# Side-chain changes at a nanobody interface with a bacterial glutathione S-transferase domain protein

The starting design was a 120-residue nanobody (VHH) modelled against a bacterial protein annotated as a glutathione S-transferase domain protein.

Target: MIILHIAKRKDWEDGLEKGEYSPRSLSFEGFIHCSTAEQIINIANANFKNEKGLVLLCIDSSKVKAEIHFEKGGREYYPHIYGPLNLDAVVKTCEFEPGLDGNFSLPAGVEELVRLFK

Starting design: QVQLQESGGGLVQAGGSLRLSCAASGSTSGIRRMGWYRQAPGKQRELVAHSSRRGTTIYADSVKGRFTISRDNAKNTVYLQMNSLKPEDTAVYYCNALELVGGWDIVRYWGQGTQVTVSS

Predicted starting complex, target first:
């Protein structure tokens, strides 16, 4: 299935240079925060409102080398990646910018990608 | 439009060495990483070694200490020096390039593959 991650552009570019993606949450919390397509816009609007310089990573969960656990965050369960993210698992990346109201919408092609991987 | 051409594969006895080359041609300015994957019969394609343009490398655990990836950026060419070869290294070796287009889109290119066969 497709899981989604909001990355800072600099962290994503560092991962491209190193050959694996390891954001700060991996060091401090022990995992990478992900969302389903149904969850990601609410997460983006709640935690990233008006924030620029973001990249949406579309991840094929079947290709992730690290373990994935669905764990409770508030009232929902979210996919968490327990280790560095291998670049092989990233099947699409999108510019992820807020609109004029500071809120986000799902980039073009992501809904179709999610349907193809169901 | 990137084309990748592998060379240097062949038959070698266990303990021997081979050097693979991969030259990229076409519109190569957006290539961020180049390297090698391999696929043995009945197995999934797996990473062997990969290098950024600046020379930052990653290796599969199974090849660390035996294989060395290097780059010639002027020639858009990546090399894989394979030492202490084992029968388990027998596979088709594919060159791979990762391009970032327009700052956002990942595009992956693959070579045709070159056979490496390690006899015992």
């Amino acid at each position: 299935m497709i899981i989604l991650h909001i990355a800072k552009r600099k962290d994503w570019e560092d991962g491209l240079e190193k050959g694996e993606y390891s954001p700060r949450s991996l060091s401090f919390e022990g995992f990478i925060h992900c969302s389903t397509a149904e969850q990601i816009i609410n997460i983006a609007n709640a935690n990233f409102k008006n924030e620029k310089g973001l990249v949406l990573l579309c991840i094929d969960s079947s290709k992730v080398k690290a373990e994935i656990h669905f764990e409770k965050g508030g009232r929902e369960y979210y996919p968490h990646i327990y280790g560095p993210l291998n670049l092989d698992a990233v099947v699409k990346t999108c510019e992820f910018e807020p609109g004029l109201d500071g809120n986000f919408s799902l980039p073009a092609g992501v809904e179709e990608l999610v349907r193809l991987f169901k | 439009q990137v084309q990748l051409q592998e060379s240097g594969g062949g038959l070698v006895q266990a303990g021997g060495s081979l050097r693979l080359s991969c030259a990229a041609s076409g519109s190569t300015s957006g290539i961020r990483r180049m390297g090698w994957y391999r696929q043995a019969p009945g197995k999934q394609r797996e990473l062997v070694a990969h290098s950024s343009r600046r020379g930052t490398t990653i290796y599969a655990d199974s090849v660390k200490g035996r294989f060395t990836i290097s780059r010639d950026n002027a020639k858009n060419t990546v090399y894989l020096q394979m030492n202490s070869l084992k029968p388990e290294d027998t596979a088709v070796y594919y060159c791979n390039a990762l391009e970032l287009v327009g700052g956002w889109d990942i595009v992956r290119y693959w070579g045709q593959g070159t056979q490496v066969t390690v006899s015992s």

Numbering is sequential along each chain rather than by an antibody scheme. All structures and effects described here are computed predictions, untested by experiment.

The nanobody's CDR1 and CDR2 met a target helix, where Arg33 hydrogen-bonded to the backbone of target Leu16 and Glu17, and Ser52, Arg54 and Thr56 surrounded Glu17. In CDR3, Trp104 and Ile106 lay against the target strand carrying Thr93, while Arg108 bonded to the backbone of target Leu87 and Val90. Framework Tyr37 rested on target Asp88. Each variant was made from, and compared with, the best design so far, called the current lead.

## 1. T56N

Binder Thr56, in CDR2, hydrogen-bonded to and packed against target Glu17. The asparagine variant ranked better and became the current lead. Asn56 kept both interactions, its amide perhaps being better placed to donate to the carboxylate. CDR3 also adjusted: Trp104 and Asp105 gained hydrogen bonds to target Trp12 and Thr93, respectively, while Gly103 lost one to target Arg9.

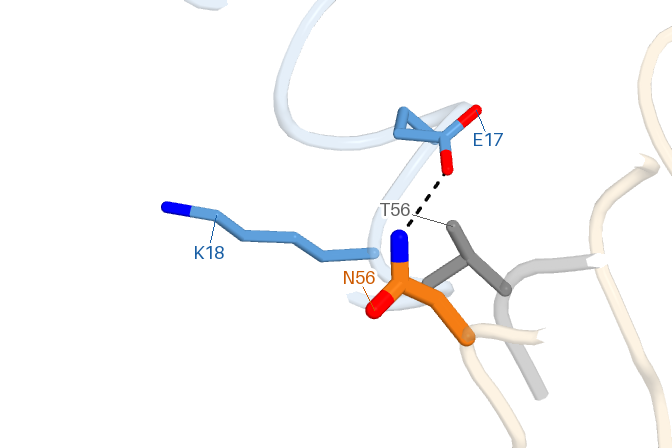
T56N beside target Glu17 and Lys18, with the old side chain gray, the new one orange and target residues blue. Only one of the repeated predictions is pictured each time, with dashes for its possible hydrogen bonds; some don't hold up in repeat predictions, and the text doesn't count them.

## 2. G103H

Gly103, in CDR3, only grazed target Arg9 and Glu13. Histidine here was predicted to be strongly deleterious. It found no stable partner, and the new bonds from Trp104 and Asp105 disappeared, as did Ile106's packing on target Leu16. The ring may have disturbed the loop without adding anything in return.

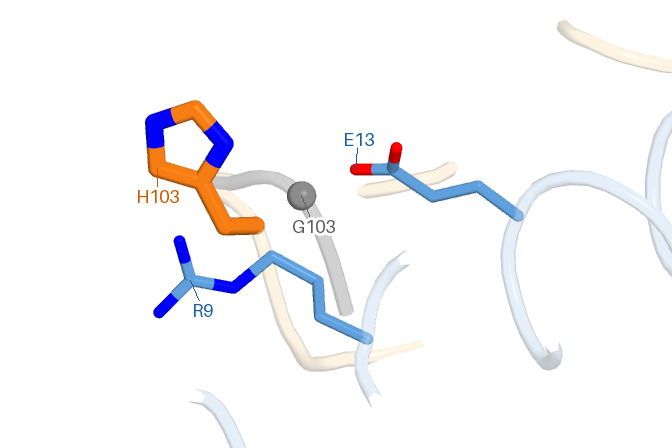
G103H with target Arg9 and Glu13.

## 3. I106E

Ile106, in CDR3, packed against target Trp12 and Leu16. With glutamate, the design ranked far worse and could not be placed reliably on the target. Burying a carboxylate against these nonpolar side chains was probably costly.

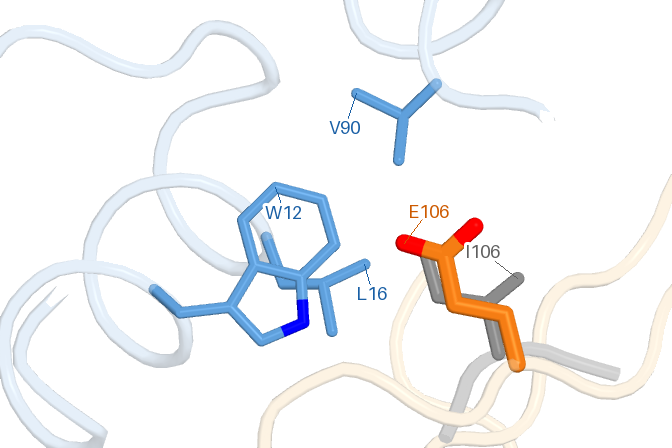
I106E with target Trp12, Leu16 and Val90.

## 4. R54Y

CDR2 residue Arg54 lay against target Glu17. Its replacement by tyrosine ranked much worse, leaving the binding mode uncertain. A flexible, positive side chain plausibly suits this acidic neighbour better than a neutral ring.

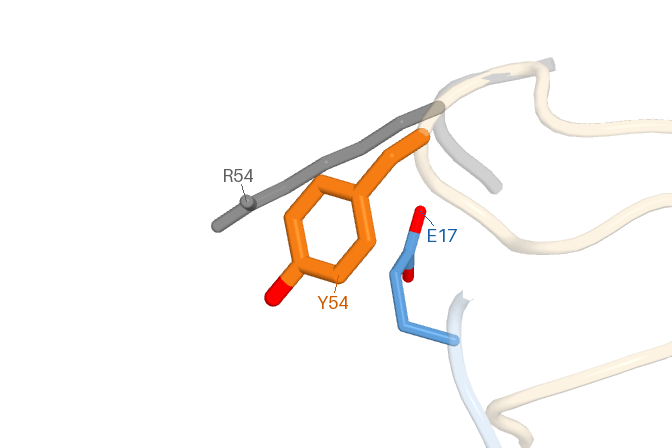
R54Y with target Glu17.

## 5. L98P and R108E

In CDR3, Leu98 brushed target Leu87, and Arg108 hydrogen-bonded to the backbone of target Leu87 and Val90. Together, proline and glutamate were predicted to be highly deleterious, and no dependable complex emerged. Proline could distort the loop, and glutamate cannot donate to backbone carbonyls, but this variant did not separate those effects.

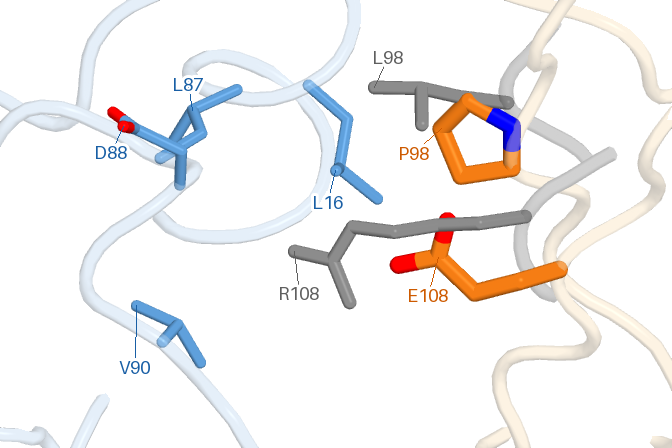
L98P and R108E with target Leu16, Leu87, Asp88 and Val90.

## 6. R33S

Arg33, in CDR1, bonded to the backbone of target Leu16 and Glu17 and packed on Leu16 and Gly19. The serine variant ranked far worse and lacked a well-defined pose. Serine was probably too short to reach the carbonyls at the end of the helix.

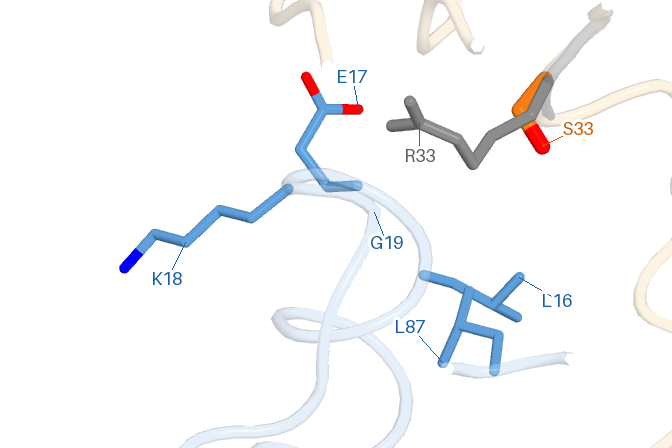
R33S with target Leu16, Glu17 and Gly19.

## 7. R33Q

Glutamine, a longer hydrogen-bond donor than serine, replaced the same arginine at the backbone of target Leu16 and Glu17. It too ranked far worse, with no reliable placement. A neutral amide apparently could not match the reach and charge of the guanidinium group.

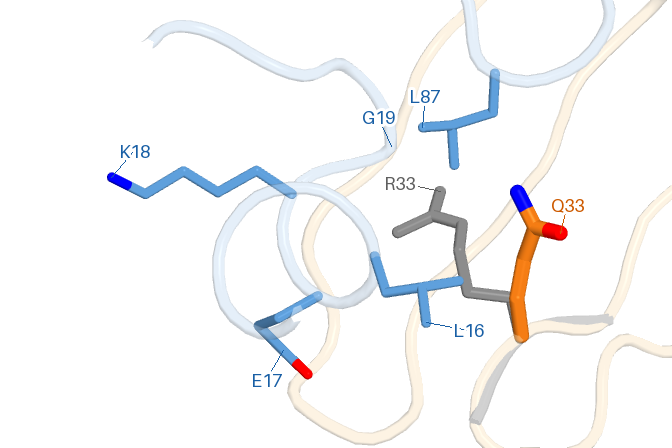
R33Q with target Leu16, Glu17 and Gly19.

## 8. R54H and I106N

This variant changed both Arg54, beside target Glu17, and Ile106, on target Trp12 and Leu16. The pair was predicted to be strongly deleterious and left the pose unresolved. Reduced positive charge near Glu17 or a polar amide on the hydrophobic patch could each have been responsible.

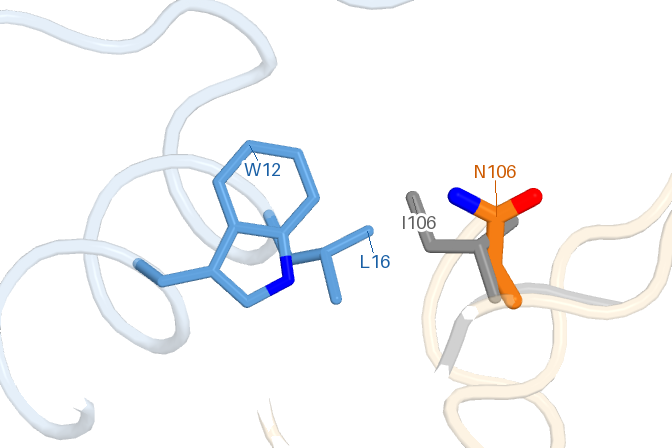
I106N with target Trp12 and Leu16.

## 9. R108A

Alanine replaced Arg108, the donor to the backbone of target Leu87 and Val90. The design ranked much worse and had no trustworthy pose. Losing this side chain alone was therefore enough, presumably because its hydrogen bonds anchored CDR3.

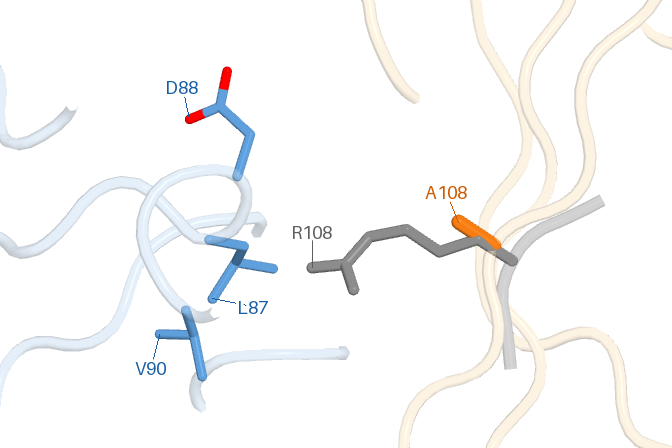
R108A with target Leu87, Asp88 and Val90.

## 10. G103R

Gly103, in marginal contact with target Arg9 and Glu13, was changed to arginine. The predicted effect was neutral, and the current lead was retained. Arg103 packed on target Arg9, and Ile106 shifted from target Trp12 to Val90, while the Trp104 bond to target Trp12 and the Asp105 bond to Thr93 were lost. Unlike histidine, flexible arginine found a contact that may have offset the disturbance.

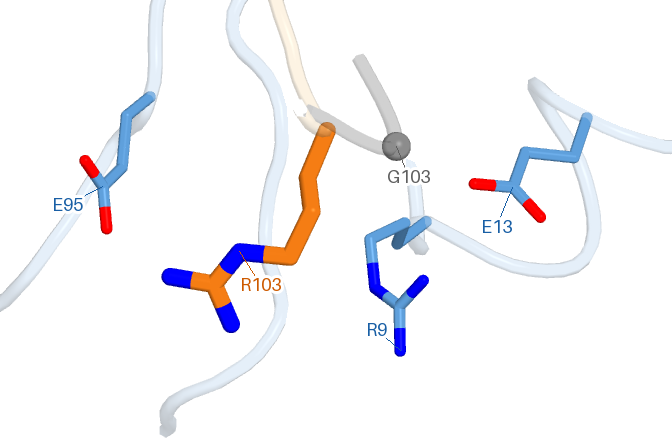
G103R with target Arg9, Glu13 and Glu95.

## 11. R108D

Aspartate was substituted for Arg108, which bonded to the backbone of target Leu87 and Val90. This ranked far worse, without a credible docking arrangement. A short acid offers carbonyls no donor and might also be repelled by target Asp88.

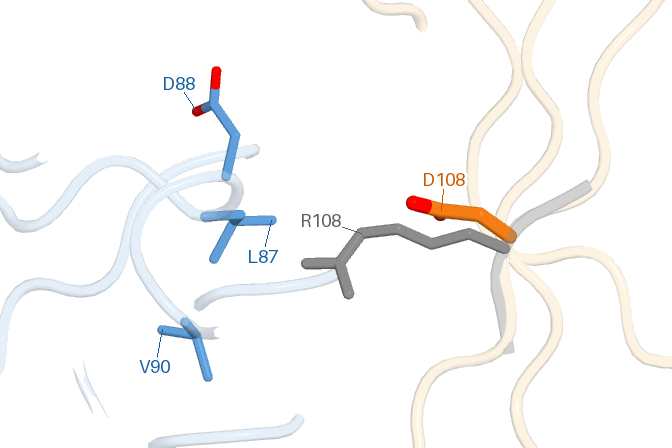
R108D with target Leu87, Asp88 and Val90.

## 12. N56G

Asn56 hydrogen-bonded to and lay against target Glu17. Glycine was predicted to be highly deleterious, and the nanobody's position became uncertain. The change removed a partner for Glu17 and may also have loosened CDR2.

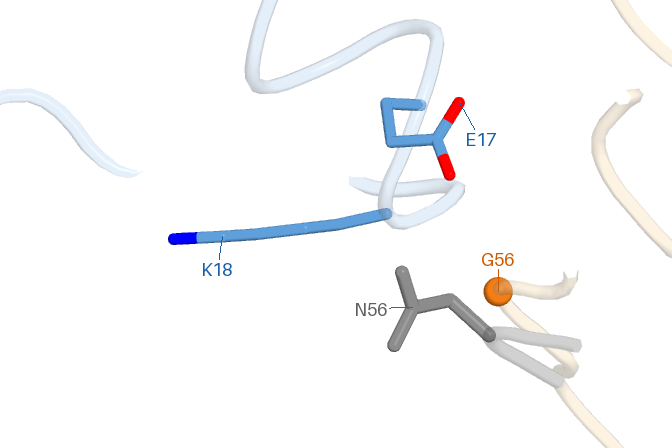
N56G with target Glu17 and Lys18.

## 13. S52A

Ser52, also in CDR2, contacted target Glu17 and hydrogen-bonded to it. The alanine variant ranked far worse and yielded no settled pose. Since only a hydroxyl was removed, that hydrogen bond was probably important.

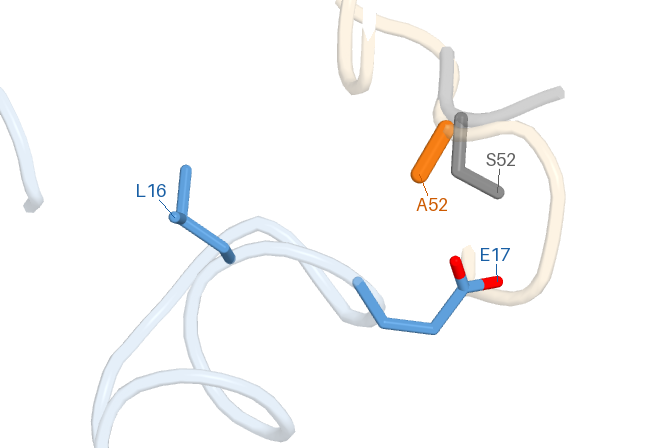
S52A with target Leu16 and Glu17.

## 14. N56L

Leucine, similar in size but nonpolar, replaced Asn56 at its hydrogen bond with target Glu17. It ranked worse, though less severely than glycine. Leu56 packed on target Glu17 and Lys18 without the bond, and binder Arg54 lost contact with Glu17. Bulk seemed to compensate only partly for a missing donor.

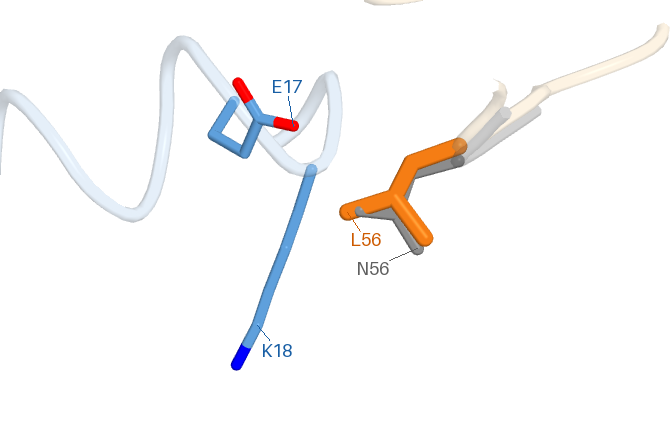
N56L with target Glu17 and Lys18.

## 15. I106L

Ile106, resting on target Trp12 and Leu16, was exchanged for its isomer leucine. The change was predicted to be beneficial and gave the new current lead. Leu106 stayed on Trp12, traded Leu16 for Thr93, and bonded to Thr93 through its backbone. The Trp104 bond to target Trp12 and the Asp105 bond to Thr93 lapsed. Moving the branch point may have let the loop approach the strand while remaining hydrophobic.

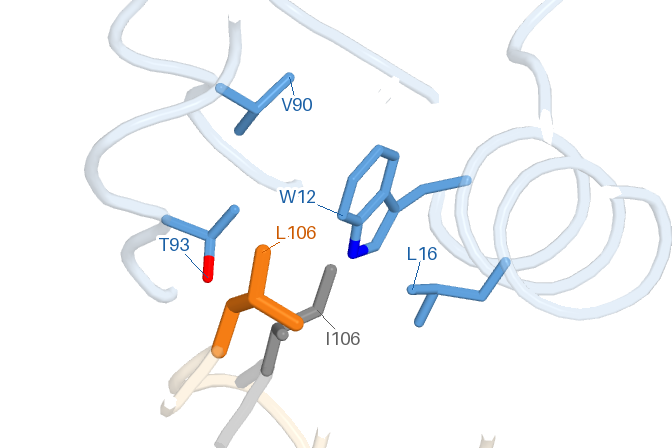
I106L with target Trp12, Leu16, Val90 and Thr93.

## 16. D105I

In the current lead, CDR3 residue Asp105 made only slight contact with target Thr93. Isoleucine ranked worse. Its contact was equally slight, so the interface did not explain the decline; a largely exposed position may simply prefer a polar residue.

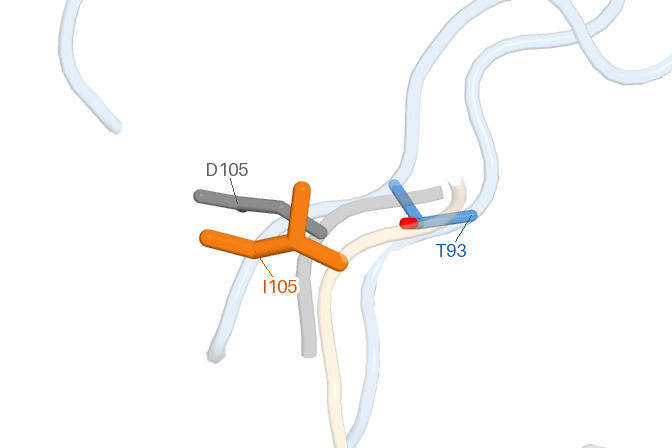
D105I with target Thr93.

## 17. R33L

Leucine replaced Arg33, which packed on target Leu16 and bonded to the backbone of Leu16 and Glu17. The predicted effect was strongly deleterious. Leu33 preserved the packing but not the hydrogen bonds. New contacts elsewhere, including a salt bridge from binder Arg32 to target Glu13, did not compensate. As with serine and glutamine, the missing guanidinium was the likely cause.

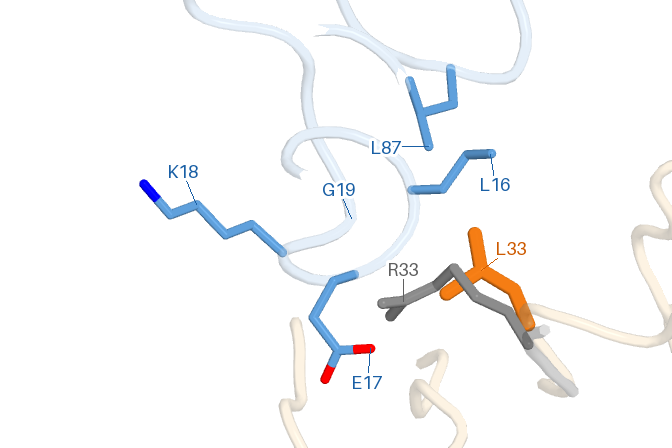
R33L with target Leu16, Glu17 and Gly19.

## 18. I58L and D105E

Ile58, in CDR2, packed on target Gly19, while Asp105 skimmed target Thr93. The variant combining leucine and glutamate ranked better and became the current lead. Both new side chains touched the target only lightly. However, binder Leu100 gained packing on target Glu13, and Trp104 packed on Thr93 and recovered its backbone bond to Trp12. The benefit may have been indirect and could not be assigned to either change.

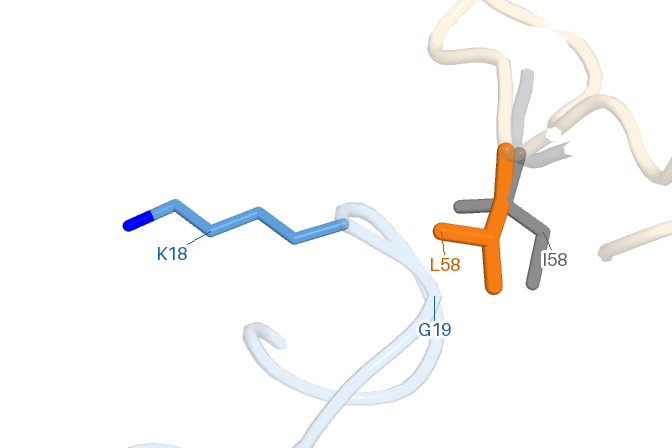
I58L with target Lys18 and Gly19.

## Final design and target preferences

The best design carried T56N, I58L, D105E and I106L. It ranked far better than the start, and its interface was predicted with confidence.

Final design: QVQLQESGGGLVQAGGSLRLSCAASGSTSGIRRMGWYRQAPGKQRELVAHSSRRGNTLYADSVKGRFTISRDNAKNTVYLQMNSLKPEDTAVYYCNALELVGGWELVRYWGQGTQVTVSS

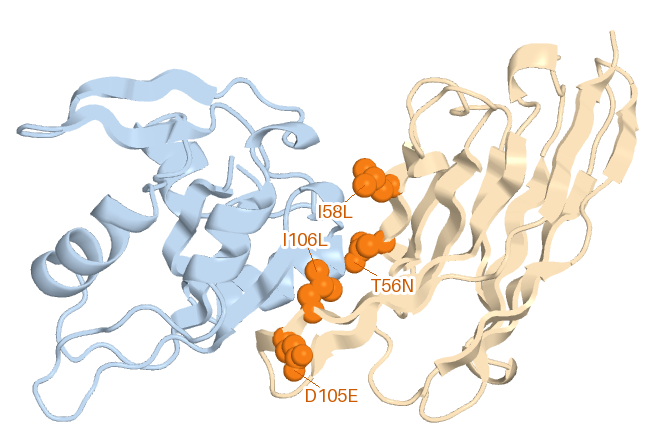
The final complex, with the target pale blue, the binder pale orange and side chains differing from the start as orange spheres.

The predictions favor arginine at binder positions 33 and 108, bonding to the target backbone at Leu16/Glu17 and Leu87/Val90. Around target Glu17, they favor the donors Ser52 and Asn56, together with positively charged Arg54. Position 106 is best served by a hydrophobic residue, preferably leucine, against target Trp12. Trp104 on the target's Thr93–Glu95 strand, Leu100 on its helix and Tyr37 on its Asp88 complete the modelled interface, although none was varied.

The changes to avoid are replacing any of these three arginines, removing donors around target Glu17, and placing an acid at binder position 106. Even peripheral binder positions appear selective: 103 tolerated arginine but not histidine, and 105 accommodated acidic residues better than isoleucine.